# Fitting a minibinder to a GrpB family protein

This site on a GrpB family protein poses a problem of mixed chemistry. Acidic side chains, histidines and hydrophobic groups lie close together on its helices and loops, and a binder must cover nonpolar surface without leaving buried charges unpaired. The starting design is an 82-residue minibinder with two helices and a short tail.

Target sequence: MSKIPVIIVDYDPAWPGLFNTLKSSVEMSLGEVALSIEHVGSTSVPGLAAKPIIDMDVIVRAEDLGKATALLANIGYVHDGDGGIPGRERFRPPTGLPKHHLYVCAADNPELKHHLQFRDYLRAHPDAAAEYGLLKKHLAAVYGDDREGYSVAKTEFITTILSRCSYFCGALL

Starting binder sequence: SEEMRELYRRRKEALALNLPYRVLVNQYDALEAILNYLRKKGGEEEFADIKREIRKKQRGLEKEIEVYKKLIRKALAPFDGF

Here is the predicted structure of the unmutated complex.
């Protein structure tokens, strides 16, 4: 079994530019099908240590999920299923691009809401972002190449942050 | 909220899957350590029967490990991108 360790690096100010380059490529392919493209995940939060992998949420009309899939395939993205989350589709990017994850979903998808809430909270709370960065470095050291264990271990902090967002943002609807 | 209750349920499911997953990975790694020792001690054909049996056990563990990886990833899907 080939194993690649979990790597957490300090925030790289080049990440917003890399995101914008990827966004432009996807927009060129999707045209009006892409309602918006959001930079999400830890690389979207200034000062937050992260895996150096850009996370992107592409927002489409629900009826356009199939259209978006076909257009993304034309530029080398491979549909990787929904992972058990109806209405949120995952894509593996073509080789030769900056490392990234791409998701496509409708605007009312709860996963999109959680991505934006988490991002916006950490952007507004640099001390929480710094704490999460230190936690991730610690967990990466503890779990090494155990990516599943690393991912499981982060969930306590993530649910804590999202719980705070729900209390103060009115997202408890 | 209902959305937060779903996240808590998914976290609990992933935690429950993680323990048997880690046991299987530890068993695989222990066998790999034995295999590496035998490779260093002898040549390609030395200890061939024992090495073959170890690899057979590892292939069985690989199948079980992949099942748990898929289950964990499915449970953790709401946490993708964090």
């Amino acid at each position: 079994m080939s194993k690649i360790p979990v790597i957490i690096v300090d925030y790289d100010p080049a990440w917003p530019g890399l995101f914008n380059t990827l966004k432009s490529s996807v927009e060129m392919s999707l045209g009006e099908v892409a309602l918006s493209i959001e930079h999400v995940g830890s690389t979207s939060v200034p000062g937050l240590a992260a895996k150096p992998i850009i996370d992107m949420d592409v927002i489409v009309r629900a009826e356009d999920l199939g259209k978006a899939t076909a257009l993304l395939a034309n530029i080398g993205y491979v549909h990787d299923g929904d992972g058990g989350i109806p209405g949120r589709e995952r894509f593996r990017p073509p080789t030769g691009l900056p490392k990234h994850h791409l998701y496509v979903c409708a605007a009312d998808n709860p996963e999109l809401k959680h991505h934006l809430q988490f991002r916006d909270y950490l952007r507004a709370h640099p001390d929480a972002a710094a704490e999460y960065g230190l936690l991730k470095k610690h967990l990466a050291a503890v779990y090494g190449d155990d990516r599943e264990g690393y991912s499981v271990a982060k969930t306590e902090f993530i649910t804590t942050i999202l719980s705070r967002c729900s209390y103060f943002c009115g997202a408890l609807l | 909220s209902e959305e937060m209750r779903e996240l808590y349920r998914r976290r609990k499911e992933a935690l429950a899957l993680n323990l048997p997953y880690r046991v299987l990975v530890n068993q695989y790694d222990a066998l790999e350590a034995i295999l590496n020792y035998l490779r260093k001690k002898g040549g390609e054909e030395e200890f061939a029967d024992i090495k073959r049996e170890i690899r057979k056990k590892q292939r069985g563990l690989e199948k079980e490990i992949e099942v748990y990886k898929k289950l964990i990833r499915k449970a953790l899907a709401p946490f993708d991108g964090f």

All structures and outcomes here come from computer predictions, with nothing measured in a laboratory. Each trial changes one binder residue in the running best.

## 1. F82L

Would F82L make the binder better? Probably, yes, according to the prediction. At the tip of the binder's tail, phenylalanine lies against target H114, H115, F118, I158 and L162. Leucine keeps H115, F118 and I158, along with a backbone hydrogen bond to Y132, but loses the one to S42. Its smaller hydrophobic side chain appears sufficient, though the contacts do not explain the gain. F82L enters the running best.

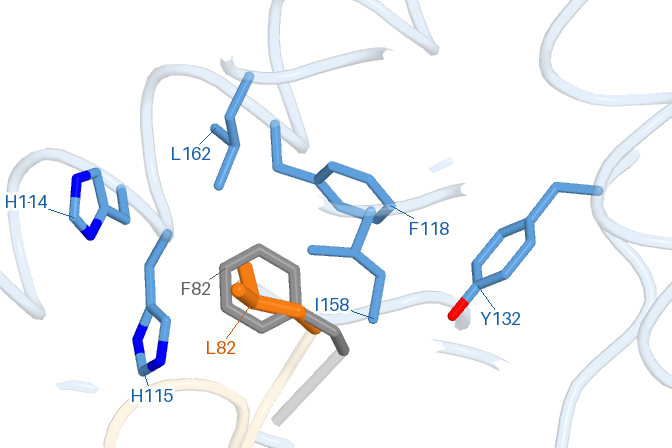
F82L near target H115, F118 and I158, with the old side chain gray, the new one orange and target residues blue. Here and below, any dashes link polar atoms that lie close in one sampled model; the discussion ignores those that don't recur across predictions.

## 2. N18Y

Is binding enhanced by N18Y? Yes, it is predicted to be. The first-helix asparagine rests on target V152, whereas tyrosine lies against D146 and G149 and hydrogen-bonds to D146. Binder Y21 shifts its hydrogen bond from D146 to E148. A long ring ending in a hydroxyl plausibly suits this acidic patch, covering surface while supplying a donor. N18Y is carried forward alongside F82L.

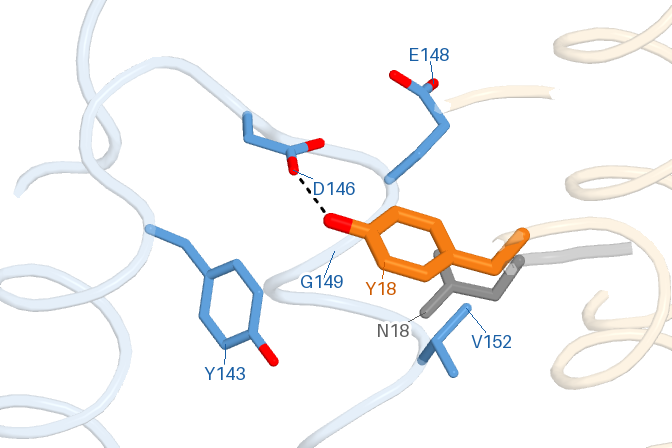
N18Y beside target D146, G149 and V152.

## 3. F79K

Does F79K favor or disfavor binding? It strongly disfavors predicted binding. Phenylalanine at the end of the second helix sits against target T155, I158 and T159. With lysine, the complex has no reliable modelled arrangement, so new contacts cannot be described. Replacing a broad ring with a flexible, charged chain likely removes an anchor. F79 stays.

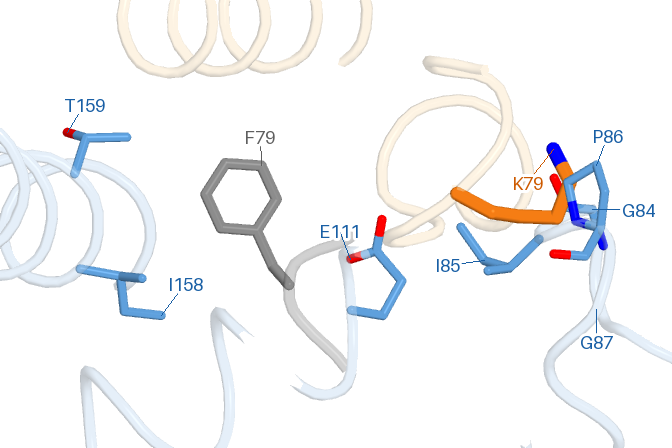
F79K, laid onto the earlier design's pose, near target I85, E111, I158 and T159.

## 4. L82I

What does L82I do to the interaction? Nothing notable; the predicted interaction holds. Isoleucine meets target H115, F118 and I158 as leucine does, although the tail loses backbone hydrogen bonds to Y132 and K154. The pocket seems to accept either branching pattern. Leucine is retained.

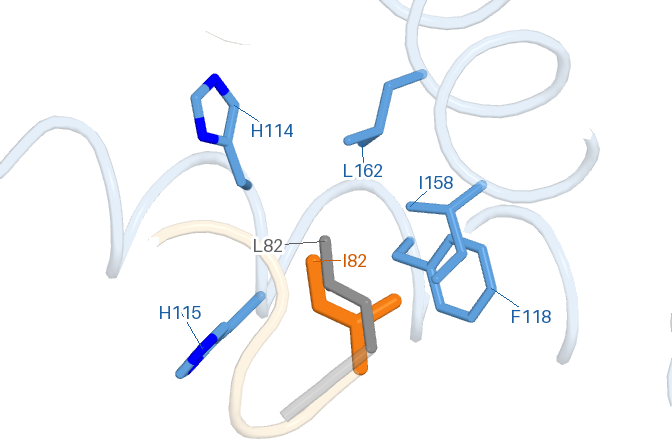
L82I among target H115, F118 and I158.

## 5. Y21H

What happens to binding with Y21H? It is expected to stay roughly unchanged. The first-helix tyrosine touches and hydrogen-bonds to target E148, while the shorter histidine only grazes D146 and E148. That bond appears dispensable, perhaps because other binder residues also engage E148. The running best keeps Y21.

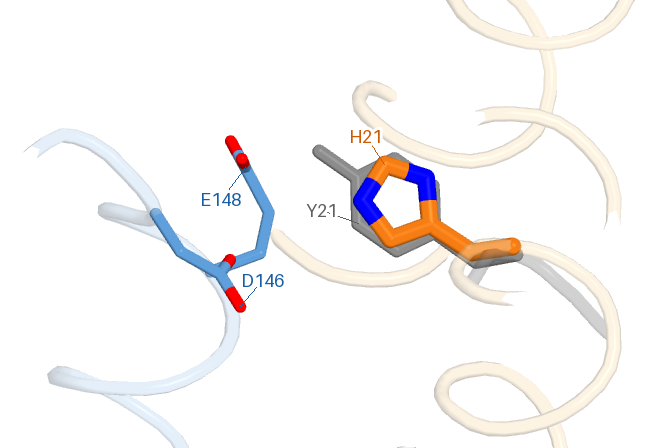
Y21H near target D146 and E148.

## 6. F79T

Does F79T represent an improvement? No, it is a predicted regression. Of the phenylalanine's target partners, threonine keeps I158 but loses T155 and T159. New contacts elsewhere, including binder P78 against target E111, do not compensate. A small side chain probably cannot span this stretch of helix, and the change is dropped.

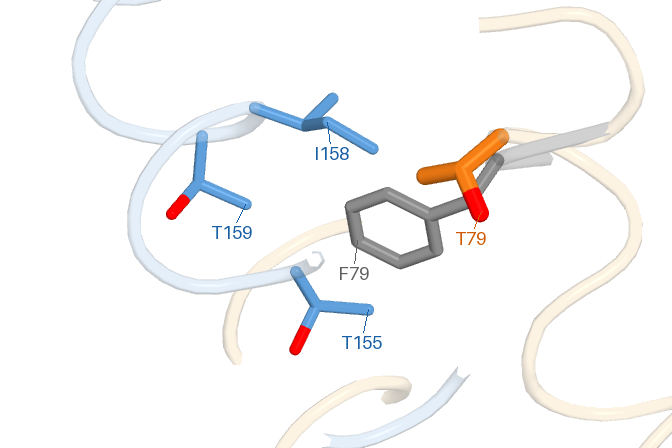
F79T against target T155, I158 and T159.

## 7. D29G

Would D29G make the binder better? Probably not; predicted binding looks unchanged. This first-helix aspartate pairs with target K3 in the starting design but has no lasting target contact in the running best. Glycine has none either, so there seems little to lose at the interface. D29 remains.

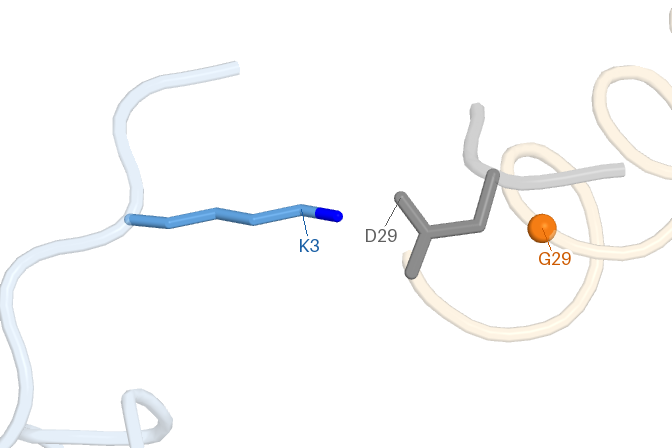
D29G near target K3.

## 8. G81I

Is binding enhanced by G81I? No, it is essentially unaltered in the prediction. The tail glycine just brushes target G41, D55 and H115. Isoleucine settles against V40, D55, Y103 and H115, but binder D80 loses its backbone hydrogen bond to H115. The added packing may be offset by that loss, or by crowding an acid with a nonpolar group. Glycine stays.

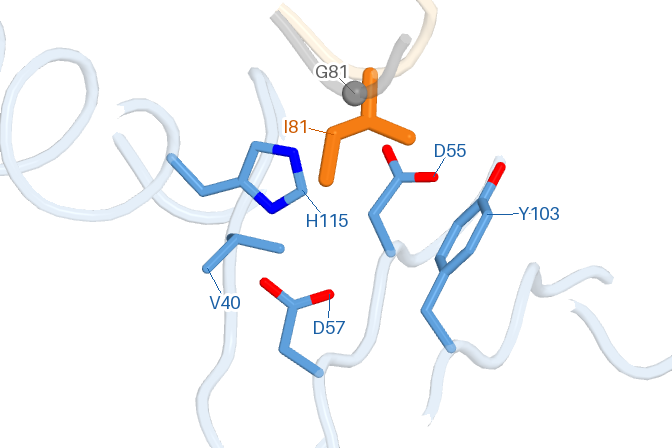
G81I among target V40, D55, Y103 and H115.

## 9. I72V

Does I72V favor or disfavor binding? It is predicted to do neither. Both side chains reach from the second helix to target E148, so isoleucine's extra carbon appears unnecessary for that contact. The running best is unchanged.

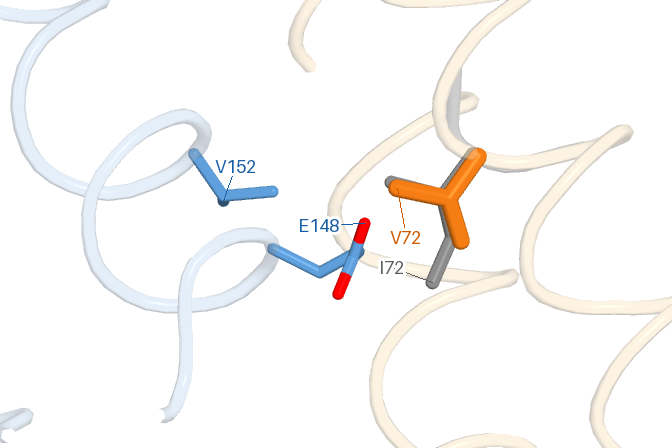
I72V near target E148 and V152.

## 10. L82F

What does L82F do to the interaction? Nothing notable is predicted. Restoring the tail phenylalanine adds target H114 and L162 to the leucine's contacts but gives up backbone hydrogen bonds to Y132 and K154. Leucine's advantage in trial 1 is not repeated now that Y18 is present, so it may be modest or depend on context. L82 is kept.

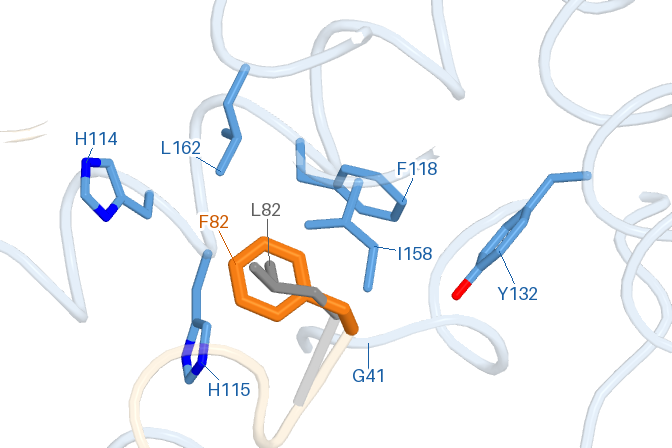
L82F among target H114, H115, F118, I158 and L162.

## 11. Y28E

What happens to binding with Y28E? Predicted binding stays about the same. The first-helix tyrosine leans on target M1, while glutamate finds no consistent partner. Chain ends are often mobile, which could make this contact worth little. The change is not adopted.

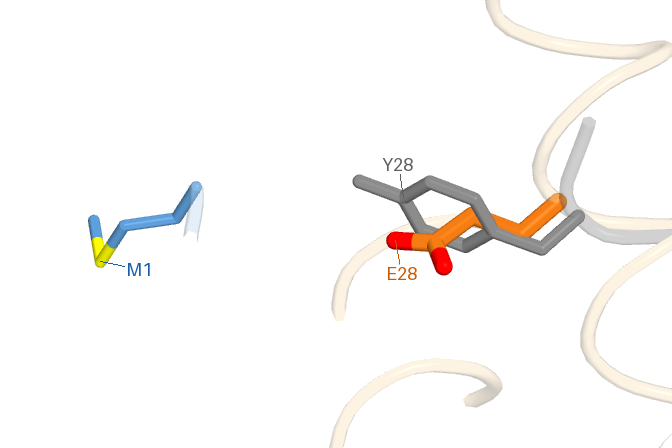
Y28E near target M1.

## 12. Y28L

Does Y28L represent an improvement? No, predicted binding is neither better nor worse. Leucine preserves the tyrosine's nonpolar contact with target M1. Since keeping and losing that contact give similar outcomes, position 28 looks peripheral. Y28 remains.

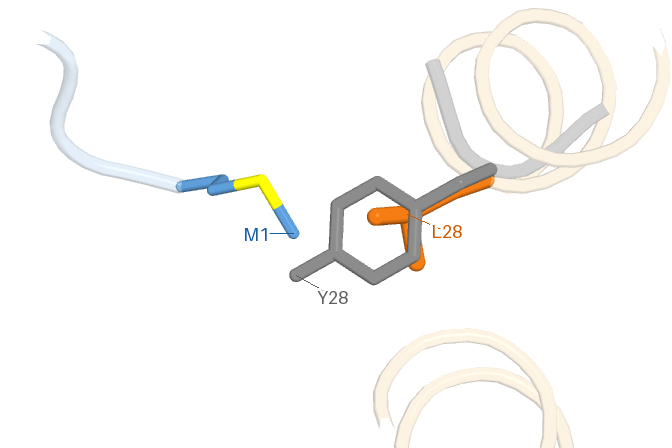
Y28L beside target M1.

## 13. D80Q

Would D80Q make the binder better? Probably not; the modelled binding looks unchanged. The tail aspartate forms a salt bridge with target R88. Glutamine hydrogen-bonds to R88 instead, touches Y103 and preserves the backbone bond to H115. A neutral polar partner seems adequate for this arginine. D80 stays.

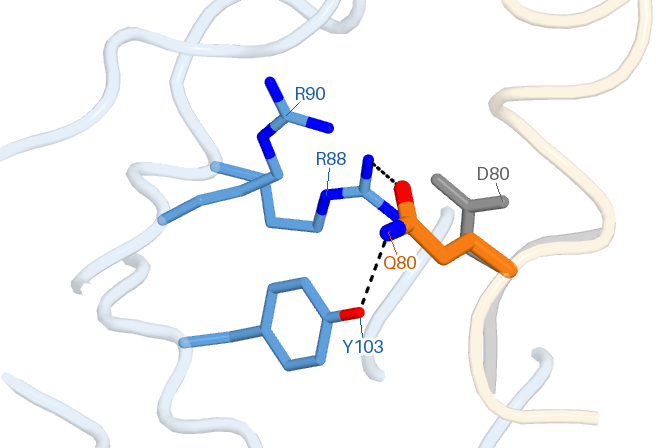
D80Q near target R88, R90 and Y103.

## 14. F79S

Is binding enhanced by F79S? No, predicted binding is greatly diminished. Where phenylalanine covers target T155, I158 and T159, serine scarcely reaches T155 and I158. Binder M4 also loses target T159. Serine fares worse than threonine, whose methyl group may preserve a little packing. Together with lysine, these variants suggest a need for hydrophobic bulk, and F79 is retained.

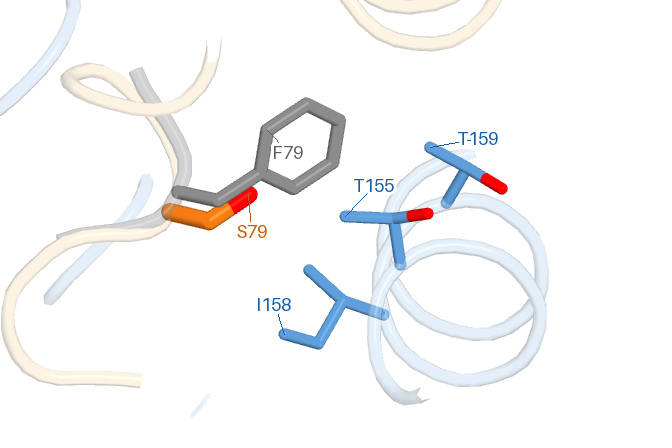
F79S near target T155, I158 and T159.

## 15. R11L

Does R11L favor or disfavor binding? It disfavors binding in the prediction. The first-helix arginine lies along target T155 and E156, with a hydrogen bond to the former and a salt bridge to the latter. Leucine touches both residues but can form neither bond. Arginine's charged tip therefore seems to supply something that packing alone cannot. R11 is kept.

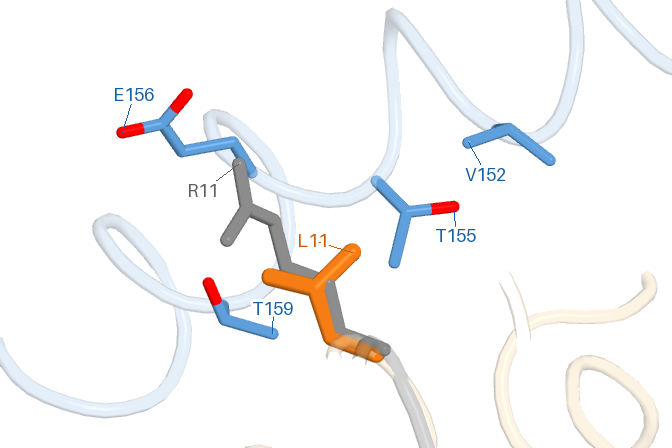
R11L beside target V152, T155 and E156.

## 16. Y18V

What does Y18V do to the interaction? It is predicted to loosen it. Valine gives up the tyrosine's contacts with target D146 and G149 and rests on V152, as the original asparagine does. Binder Y21 swings back from E148 to D146. Both short residues trail tyrosine, suggesting that its reach and hydrogen bond matter. Y18 stays.

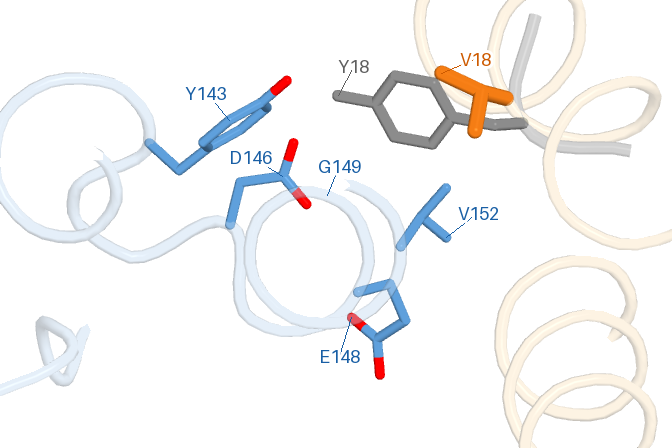
Y18V near target D146, G149 and V152.

## 17. I65W

What happens to binding with I65W? The prediction is roughly unchanged. The second-helix isoleucine touches target M1, while the larger tryptophan makes no persistent target contact. Binder Y21 also stops resting against E148. Neither loss appears costly, in keeping with the trials at positions 21 and 28. I65 remains.

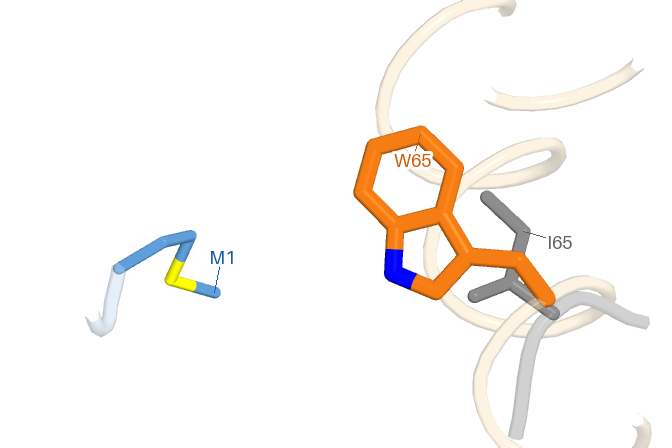
I65W near target M1.

## The resulting design

The overall best carries F82L+N18Y. It has a confidently modelled interface and is predicted to bind far better than the starting design.

Final binder sequence: SEEMRELYRRRKEALALYLPYRVLVNQYDALEAILNYLRKKGGEEEFADIKREIRKKQRGLEKEIEVYKKLIRKALAPFDGL

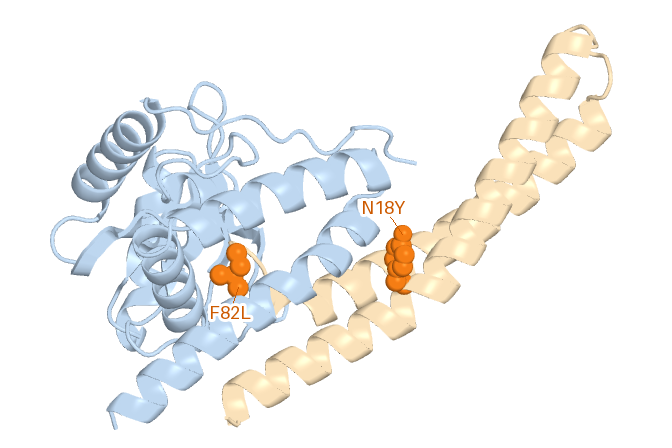
The whole final complex, with the target pale blue, the binder pale orange and the side chains changed by F82L+N18Y as orange spheres.

## What this target wants from a binder

The predictions favor a large hydrophobic side chain at binder position 79, where phenylalanine spans target T155, I158 and T159. They also favor polar groups that reach the nearby acids: arginine at 11 for E156 and T155, and tyrosine at 18 for D146.

In the tail, leucine, isoleucine and phenylalanine at 82 all suit the pocket around target H115, F118 and I158, while aspartate or glutamine at 80 can partner R88. Binder positions 21, 28, 29, 65, 72 and 81 tolerate the changes tried, with no predicted gain.

The changes to avoid, on these predictions, are small polar residues or lysine at 79, a purely nonpolar replacement at 11, and short side chains at 18.